How do you get a protein to settle on a stretch of β-strands where charged, polar and oily side chains lie side by side? Covering an oily group releases water, which usually helps, but covering its charged neighbour strips away water that must be compensated for. That is the problem posed by this site on a putative single-stranded DNA binding protein from Rhodymeniophycidae.

Here is the target, possibly one domain of the full protein: MNKCIFTAQIVTSPKIFYLDKIALLQMILVIPNNKKGLSSYTLSSIVKGELAKDLFNTYQKNDFIIVEGFISIKKYQVKYNHLKKFNDRIKFLRIKINQIHPTSLKIK

And here is our starting binder, a nanobody: EVQLVESGGGLVQAGGSLRLSCVASGIVIEDLLMAWYRQPPGNERDWVATIFDELTEYADSVKGRFTVSRDNAKNTLYLQMNSLEPEDTATYYCWDAFFEIWGQGTLVTVSS

Structure prediction before any mutation:
């Protein structure tokens, strides 16, 4: 079960797309972390349907929102060993948003 | 570090078919919103098709002739192009909405 609820900041301008008459909203989110100074987790987010249209018209870059959705963790499979001598250790977070809670904050 | 590489372009007679491939490296394409665009000689890039999960959408000029699909196991996006017309002559690019990355393109030439 990867269902989560959290506060995040929108860090890219939301983009809207229409596929087979279904609206899709894409934006990147950041989860702030206060325990060790400013550290954060970046998420790719997608929203489907009428919620996508509502969010596109309501929110913008830099706004804070409370999101509910399903998180996937993806890893990069390929590393350029000749350049960095690293393994495929980069974790990538993705969320499909099912709901935005009405108590979201906006920051100018 | 993240690359999209198109292939499968070439010279084909009108009415023919080609299958374009876009192989991704440095990123997993599963669950990404991805698209094909094309740039005819001397013109701007035109949108061709978009895919997200099972959802697809096509430009009117290619509906019924082109099919976008992907193979997550091969980390590859495809464009099947049938009933090609000379107006389909262009450099074809794949694109990813999340990183906003373009491939280098593959040239398709359709002769009459």
């Amino acid at each position: 079960m990867n269902k989560c609820i959290f506060t995040a900041q929108i860090v890219t301008s939301p983009k809207i797309f229409y596929l087979d008459k279904i609206a899709l909203l894409q934006m990147i989110l950041v989860i702030p972390n206060n325990k060790k100074g400013l550290s954060s987790y970046t998420l790719s987010s997608i929203v489907k349907g009428e919620l996508a249209k509502d969010l596109f018209n309501t929110y913008q870059k830099n706004d804070f929102i409370i999101v509910e959705g399903f998180i996937s963790i993806k890893k990069y499979q390929v590393k350029y060993n000749h350049l960095k001598k690293f393994n495929d250790r980069i974790k990538f977070l993705r969320i499909k948003i099912n709901q935005i809670h009405p108590t979201s904050l906006k920051i100018k | 570090e993240v690359q999209l590489v198109e292939s499968g372009g070439g010279l084909v007679q009108a009415g023919g078919s080609l299958r374009l491939s876009c192989v991704a490296s440095g990123i997993v394409i599963e669950d990404l919103l991805m698209a094909w665009y094309r740039q005819p000689p001397g013109n701007e890039r035109d949108w061709v098709a978009t895919i997200f999960d099972e959802l697809t959408e096509y430009a009117d000029s290619v509906k019924g002739r082109f099919t976008v699909s992907r193979d997550n196991a091969k980390n590859t996006l495809y464009l099947q192009m049938n009933s090609l017309e000379p107006e389909d002559t262009a450099t074809y690019y794949c694109w990813d909405a999340f990183f906003e990355i373009w491939g280098q393109g593959t040239l398709v030439t359709v002769s009459s």

Every structure and binding effect I describe is computed, not measured. Numbering is sequential along each chain, with no antibody scheme, and residues are the binder's unless I call them the target's. Each variant is made from the running best, initially the starting design.

## Variant 1: L55F

We begin in CDR2, the second binding loop, by swapping leucine for an aromatic ring. The starting design has no reliable placement on the target, so I can't say what L55 touches. L55F comes out as probably looser than the running best. It can't be placed either, which leaves no contacts to explain the result, and we keep leucine.

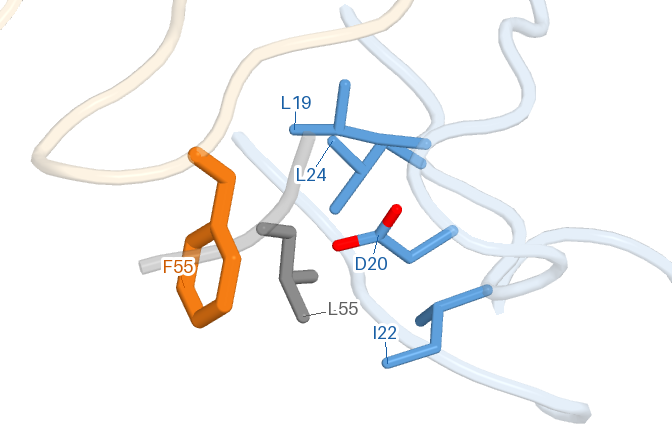
Here is L55F, with the old side chain gray, the new one orange, and target residues L19, D20, I22 and L24 blue. In every panel, a dashed line is a polar contact in that particular model; the text goes by what most predictions agree on, which may be fewer bonds.

## Variant 2: F52Y

F52Y adds a hydroxyl to a CDR2 ring whose contacts are likewise unknown. Against the target, this variant is predicted to perform better than the running best. The binder now takes a definite position, with Y52 against target L24 and I46. Perhaps tyrosine suits an oily patch with polar surroundings, though no hydrogen bond appears to explain it. We carry it forward.

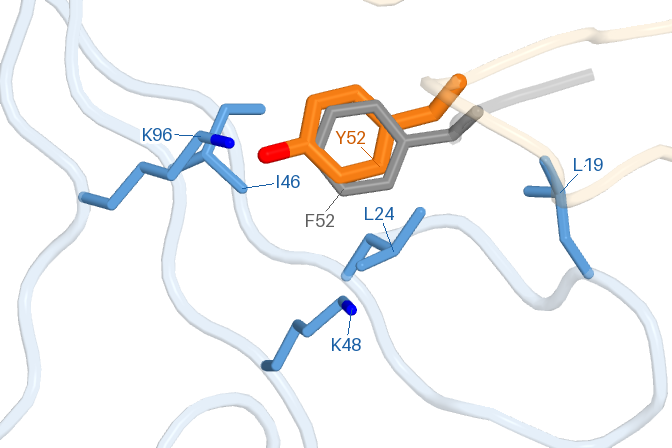
F52Y is shown with target L19, L24, I46, K48 and K96.

## Variant 3: Y52A

Y52A removes the ring that lies on target L24 and I46. Compared with the running best, predicted binding is far weaker. The binder loses its definite position, probably because a methyl group cannot cover those side chains. Tyrosine stays.

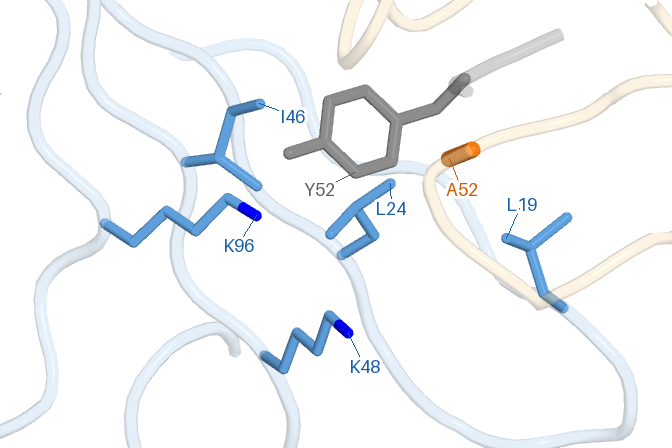
Y52A is shown with target L19, L24, I46, K48 and K96.

## Variant 4: D31N/T50K/T56G/F98V

Now we change all three loops. In CDR1, D31 forms salt bridges with target K74 and K96. In CDR2, T50 rests on target L19, and T56 grazes target L19 and D20. In CDR3, F98 lies against target I28 and S44.

The computed verdict on D31N/T50K/T56G/F98V is a large loss, with no dependable placement. Removing an acid near lysines and shrinking a hydrophobic contact could both hurt, but we can't divide the blame. We keep none of the four.

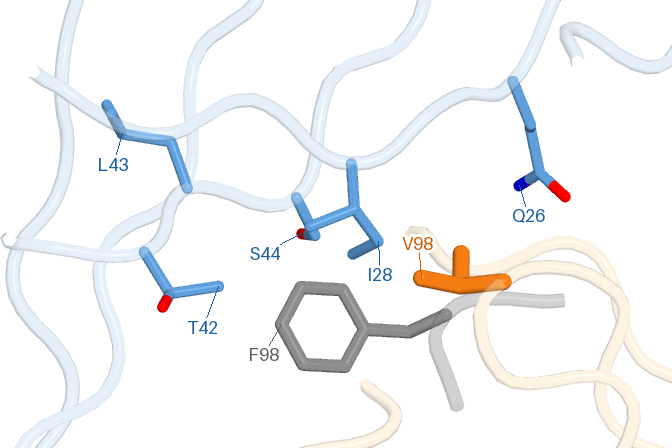
F98V is shown with target Q26, I28, T42, L43 and S44.

## Variant 5: F98L

F98L puts a branched hydrocarbon in place of the ring on target I28 and S44. With this change, the binder is expected to bind much as before. L98 keeps both contacts and adds target Q26. Elsewhere, E30 pairs with target K74, and A97 meets target F17. The ring seems dispensable, but the extra contacts bring no clear benefit, so the running best is unchanged.

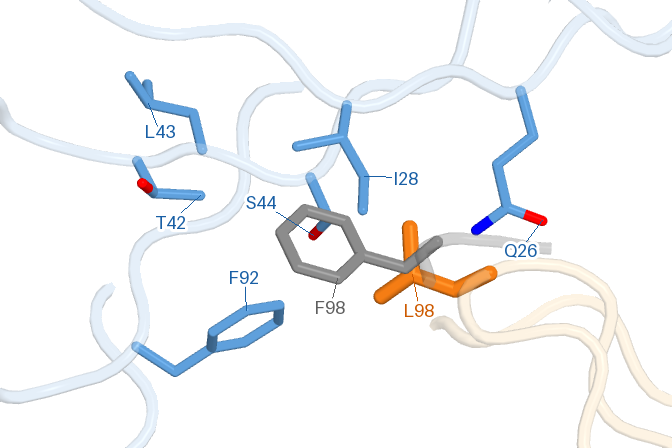
We see F98L with target residues including Q26, I28, S44 and F92.

## Variant 6: I27V

I27V trims a carbon from a CDR1 residue touching target F92. The predicted effect on binding is essentially nil. Valine still reaches that ring, which suggests the extra carbon does little. We stay with isoleucine.

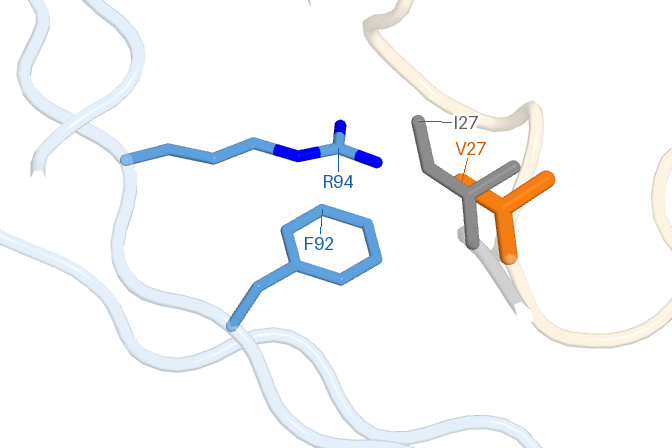
I27V appears beside target F92 and R94.

## Variant 7: L33I/D53E

In CDR1, L33 sits on target F17 and L24, while D53 in CDR2 has no lasting partner. L33I/D53E comes out as probably tighter than the running best.

I33 keeps those contacts and adds target I46, and E53 forms salt bridges with target K48 and K96. A97 also meets target F17, while E30 loses a backbone hydrogen bond to target R94. Glutamate's longer reach and isoleucine's different branching may each help, and we carry both forward.

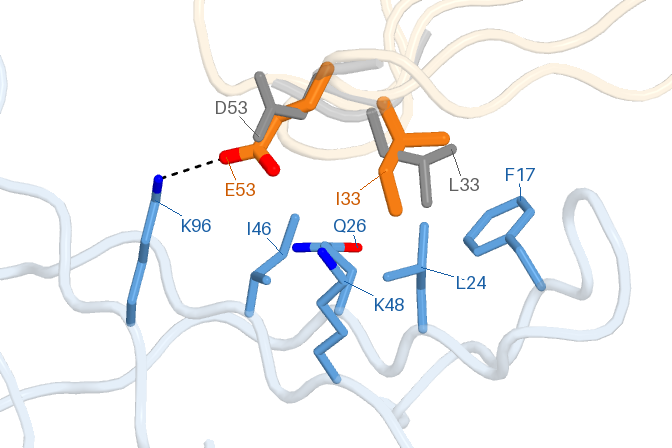
L33I/D53E is shown with target F17, L24, Q26, I46, K48 and K96.

## Variant 8: A97H

A97H puts a polar ring where a CDR3 methyl group meets target F17. In the prediction, this variant performs far worse than the running best, and it can no longer be placed with confidence. Histidine is probably too bulky or too polar for this spot. Alanine stays.

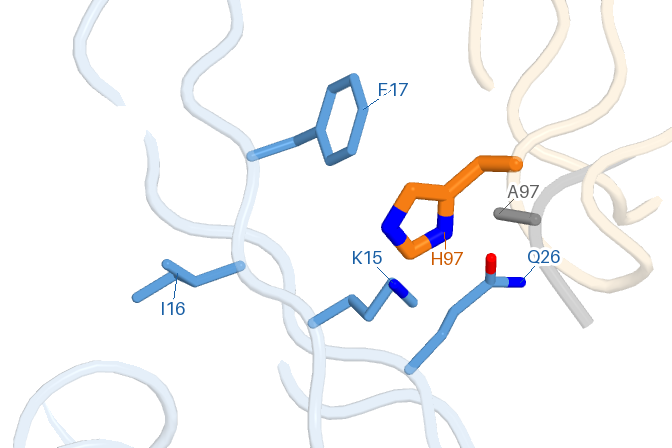
A97H appears with target K15, I16, F17 and Q26.

## Variant 9: L32E/L55F/E57S/F98L

L32 in CDR1 leans on target R94, and L55 on target L19 and I22. E57 in CDR2 touches target L19 and hydrogen-bonds to the backbone of target D20. F98 now rests on target S44. Set against the running best, L32E/L55F/E57S/F98L has stronger predicted binding, and we keep all four.

E32 turns the contact with target R94 into a salt bridge. F55 covers target L19 and I22, S57 keeps only target L19, and L98 meets target I28. E30 gains a backbone hydrogen bond to target K74. The new charge pair is a tempting explanation, but nothing isolates it. Notice that L55F, unfavorable alone in the starting design, travels here in a favorable set.

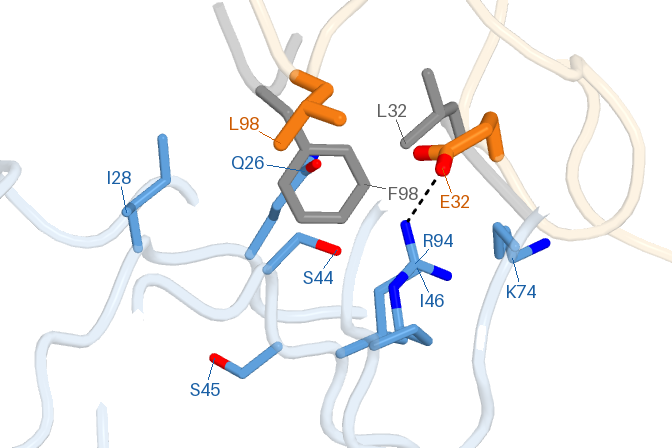
F98L and L32E are shown with target residues including I28, S44, K74 and R94.

## Variant 10: E100W

E100W replaces a CDR3 acid that forms a salt bridge with target K15. The computed verdict is a loss. Tryptophan lies against that lysine, but its bulk apparently makes a poor substitute for a negative charge. We keep glutamate.

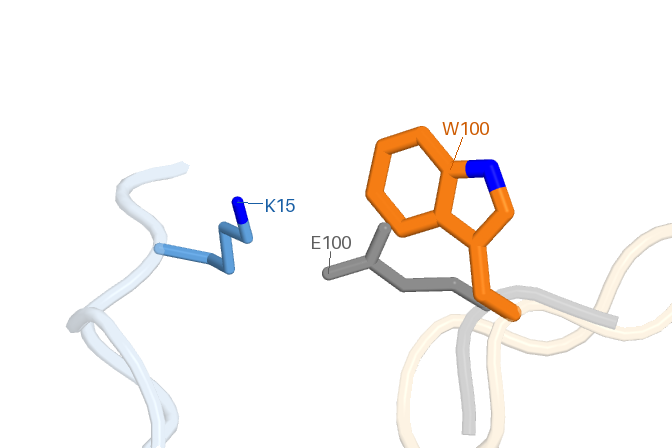
E100W appears beside target K15.

## Variant 11: T56S

T56S removes a methyl group from a residue whose backbone hydrogen-bonds to the backbone of target D20. With serine in place, the binder is expected to hold on about as before. That bond survives, joined by another to the same residue. E32 hydrogen-bonds to target Y76, S57 to the backbone of target Y18, and F99 touches target L83. A backbone contact plausibly cares little about the methyl, though it is unclear why the additions bring no gain. Threonine stays.

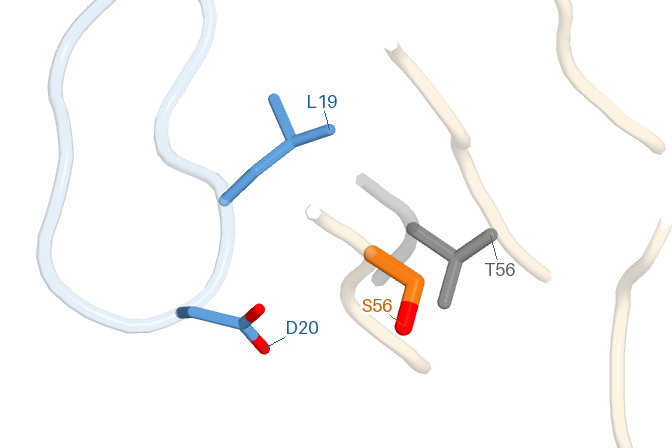
T56S is shown with target L19 and D20.

## Variant 12: V28D/E100D

V28 in CDR1 only brushes target K75, while E100 pairs with target K15. The predicted effect of V28D/E100D is favorable, and it becomes the running best.

D28 makes a backbone hydrogen bond to target K74, and D100 has no steady partner. G26 bonds backbone to backbone with target Q77, D31 pairs with target R94, and E32 hydrogen-bonds to target Y76, while Y52 leaves target K48. A more acidic CDR1 may seat better on this basic surface, outweighing the lost bridge, but neither change is tested alone.

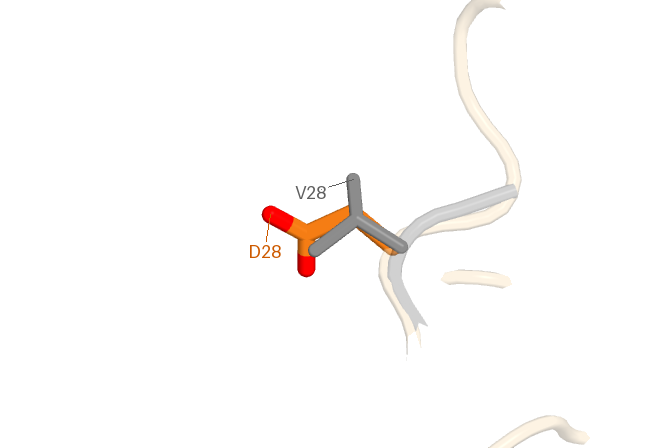
V28D is shown with the old binder laid onto the new pose, and no target residue is near enough to draw.

## Variant 13: E32D/Y52F

E32 now bridges target K74 and R94 and hydrogen-bonds to target Y76. Y52 lies on target L24 and I46. E32D/Y52F comes out as probably looser than the running best, so we set it aside.

D32 retains only target R94. F52 keeps its contacts and adds target K48, and L98 gains target F92. However, E1 loses its backbone bond with target Q77, D31 its bridge to target R94, and I33 its contact with target Q26. The shorter acid may lack reach, though the missing hydroxyl could matter too.

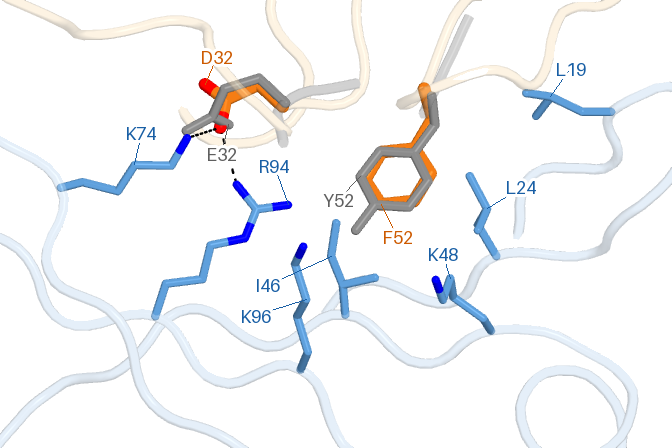
E32D/Y52F is shown with target residues including L24, I46, K48, K74 and R94.

## Variant 14: F55P

F55P puts proline in place of the ring covering target L19 and I22. This variant is predicted to fare far worse than the running best. P55 merely skims target L19 and D20, and neighbouring T56 loses its backbone bond to target D20. The E1 bond to target Q77 and the D31 bridge to target R94 also go, although L98 gains a backbone hydrogen bond to target Q26. Proline probably both removes packing and distorts the loop. Phenylalanine stays.

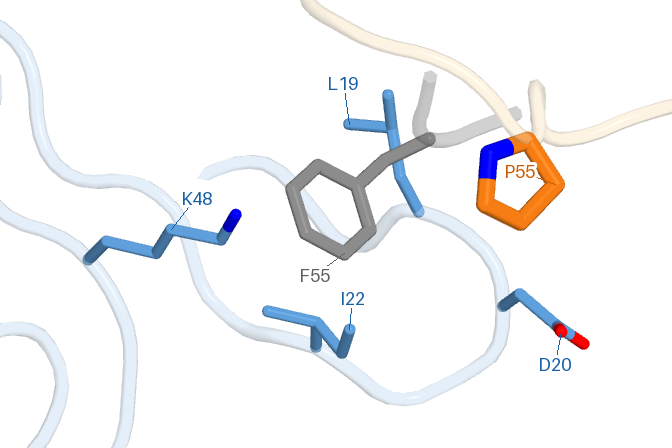
F55P appears with target L19, D20, I22 and K48.

## Variant 15: Y52F/F55L/S57E/L98F

Here four positions return to their starting residues. Y52 touches target L24 and I46, F55 target L19 and I22, and S57 target L19. L98 by now spans target Q26, I28, S44 and Y76. Next to the running best, Y52F/F55L/S57E/L98F is modelled as binding far more weakly, and we discard it.

Yet all those contacts persist. F52 even adds target K48, E57 a hydrogen bond to the backbone of target D20, and F98 a contact with target F92. The losses lie elsewhere: D31's bridge to target R94, I33's contact with target Q26, and F99's with target F92. The interface may shift subtly, but the contacts don't explain so large a drop.

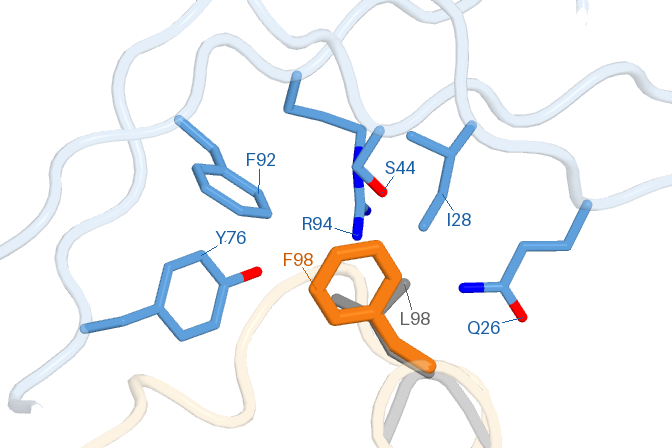
L98F is shown with target Q26, I28, S44, Y76, F92 and R94.

## Variant 16: S57I/L98D

S57 rests on target L19, and L98 on target Q26, I28, S44 and Y76. For S57I/L98D, the computed verdict is a large loss. I57 still touches target L19, and Y52 regains target K48. D98 hydrogen-bonds to target Q26 and S44 and pairs with target R94, but leucine's packing is gone. Those bonds may not repay the cost of taking a carboxylate out of water, though I57 could share the blame. We keep neither change.

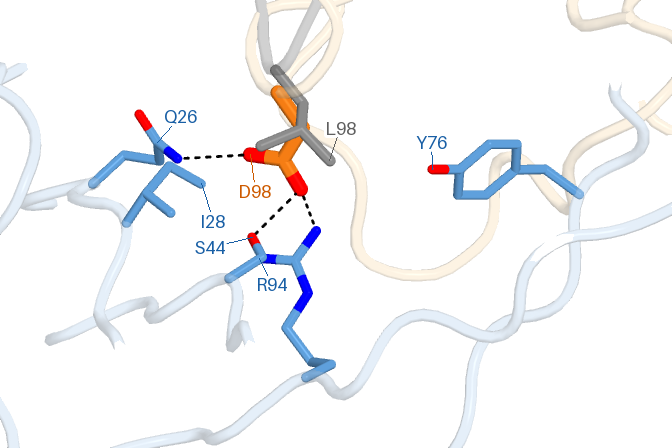
L98D appears with target Q26, I28, S44, Y76 and R94.

## What this target wants

The overall best is variant 12, which carries V28D/L32E/L33I/F52Y/D53E/L55F/E57S/F98L/E100D. It is predicted to bind far better than the start, with moderate confidence in the modelled interface.

Here is its sequence: EVQLVESGGGLVQAGGSLRLSCVASGIDIEDEIMAWYRQPPGNERDWVATIYEEFTSYADSVKGRFTVSRDNAKNTLYLQMNSLEPEDTATYYCWDALFDIWGQGTLVTVSS

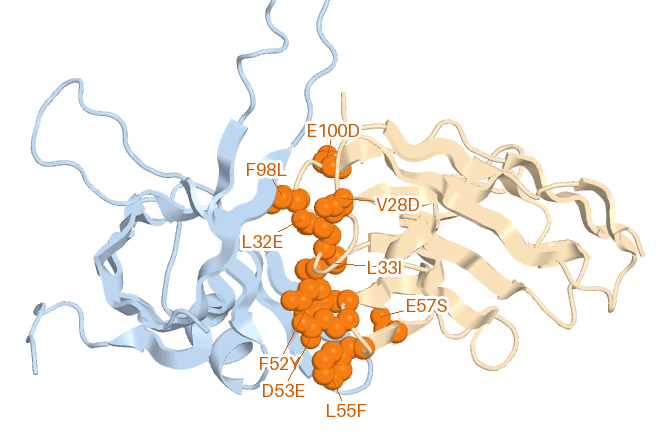
The whole complex shows the target in pale blue and the binder in pale orange, with side chains that differ from the start as orange spheres.

The predictions favor hydrophobic packing accompanied by well-placed acids. For packing, they favor I33 and Y52 around target L24, F55 on target L19 and I22, small A97 alongside W95 on target F17, and a sizeable hydrophobic residue at 98. Tyrosine at 52 has the most direct support, outranking both phenylalanine and alanine in single changes.

For charge, they favor D31, E32 and E53 facing target K48, K74, R94 and K96, with further acids at 28 and 100, although most of that evidence comes from combined changes. Backbone hydrogen bonds from E1 and G26 to target Q77, and from T56 to target D20, round out the interface.

They disfavor losing the ring at 52, proline at 55, histidine at 97, tryptophan at 100 and, less certainly, a charge at 98. On this surface, an acid seems most useful where it can reach a basic partner while leaving the oily patches covered.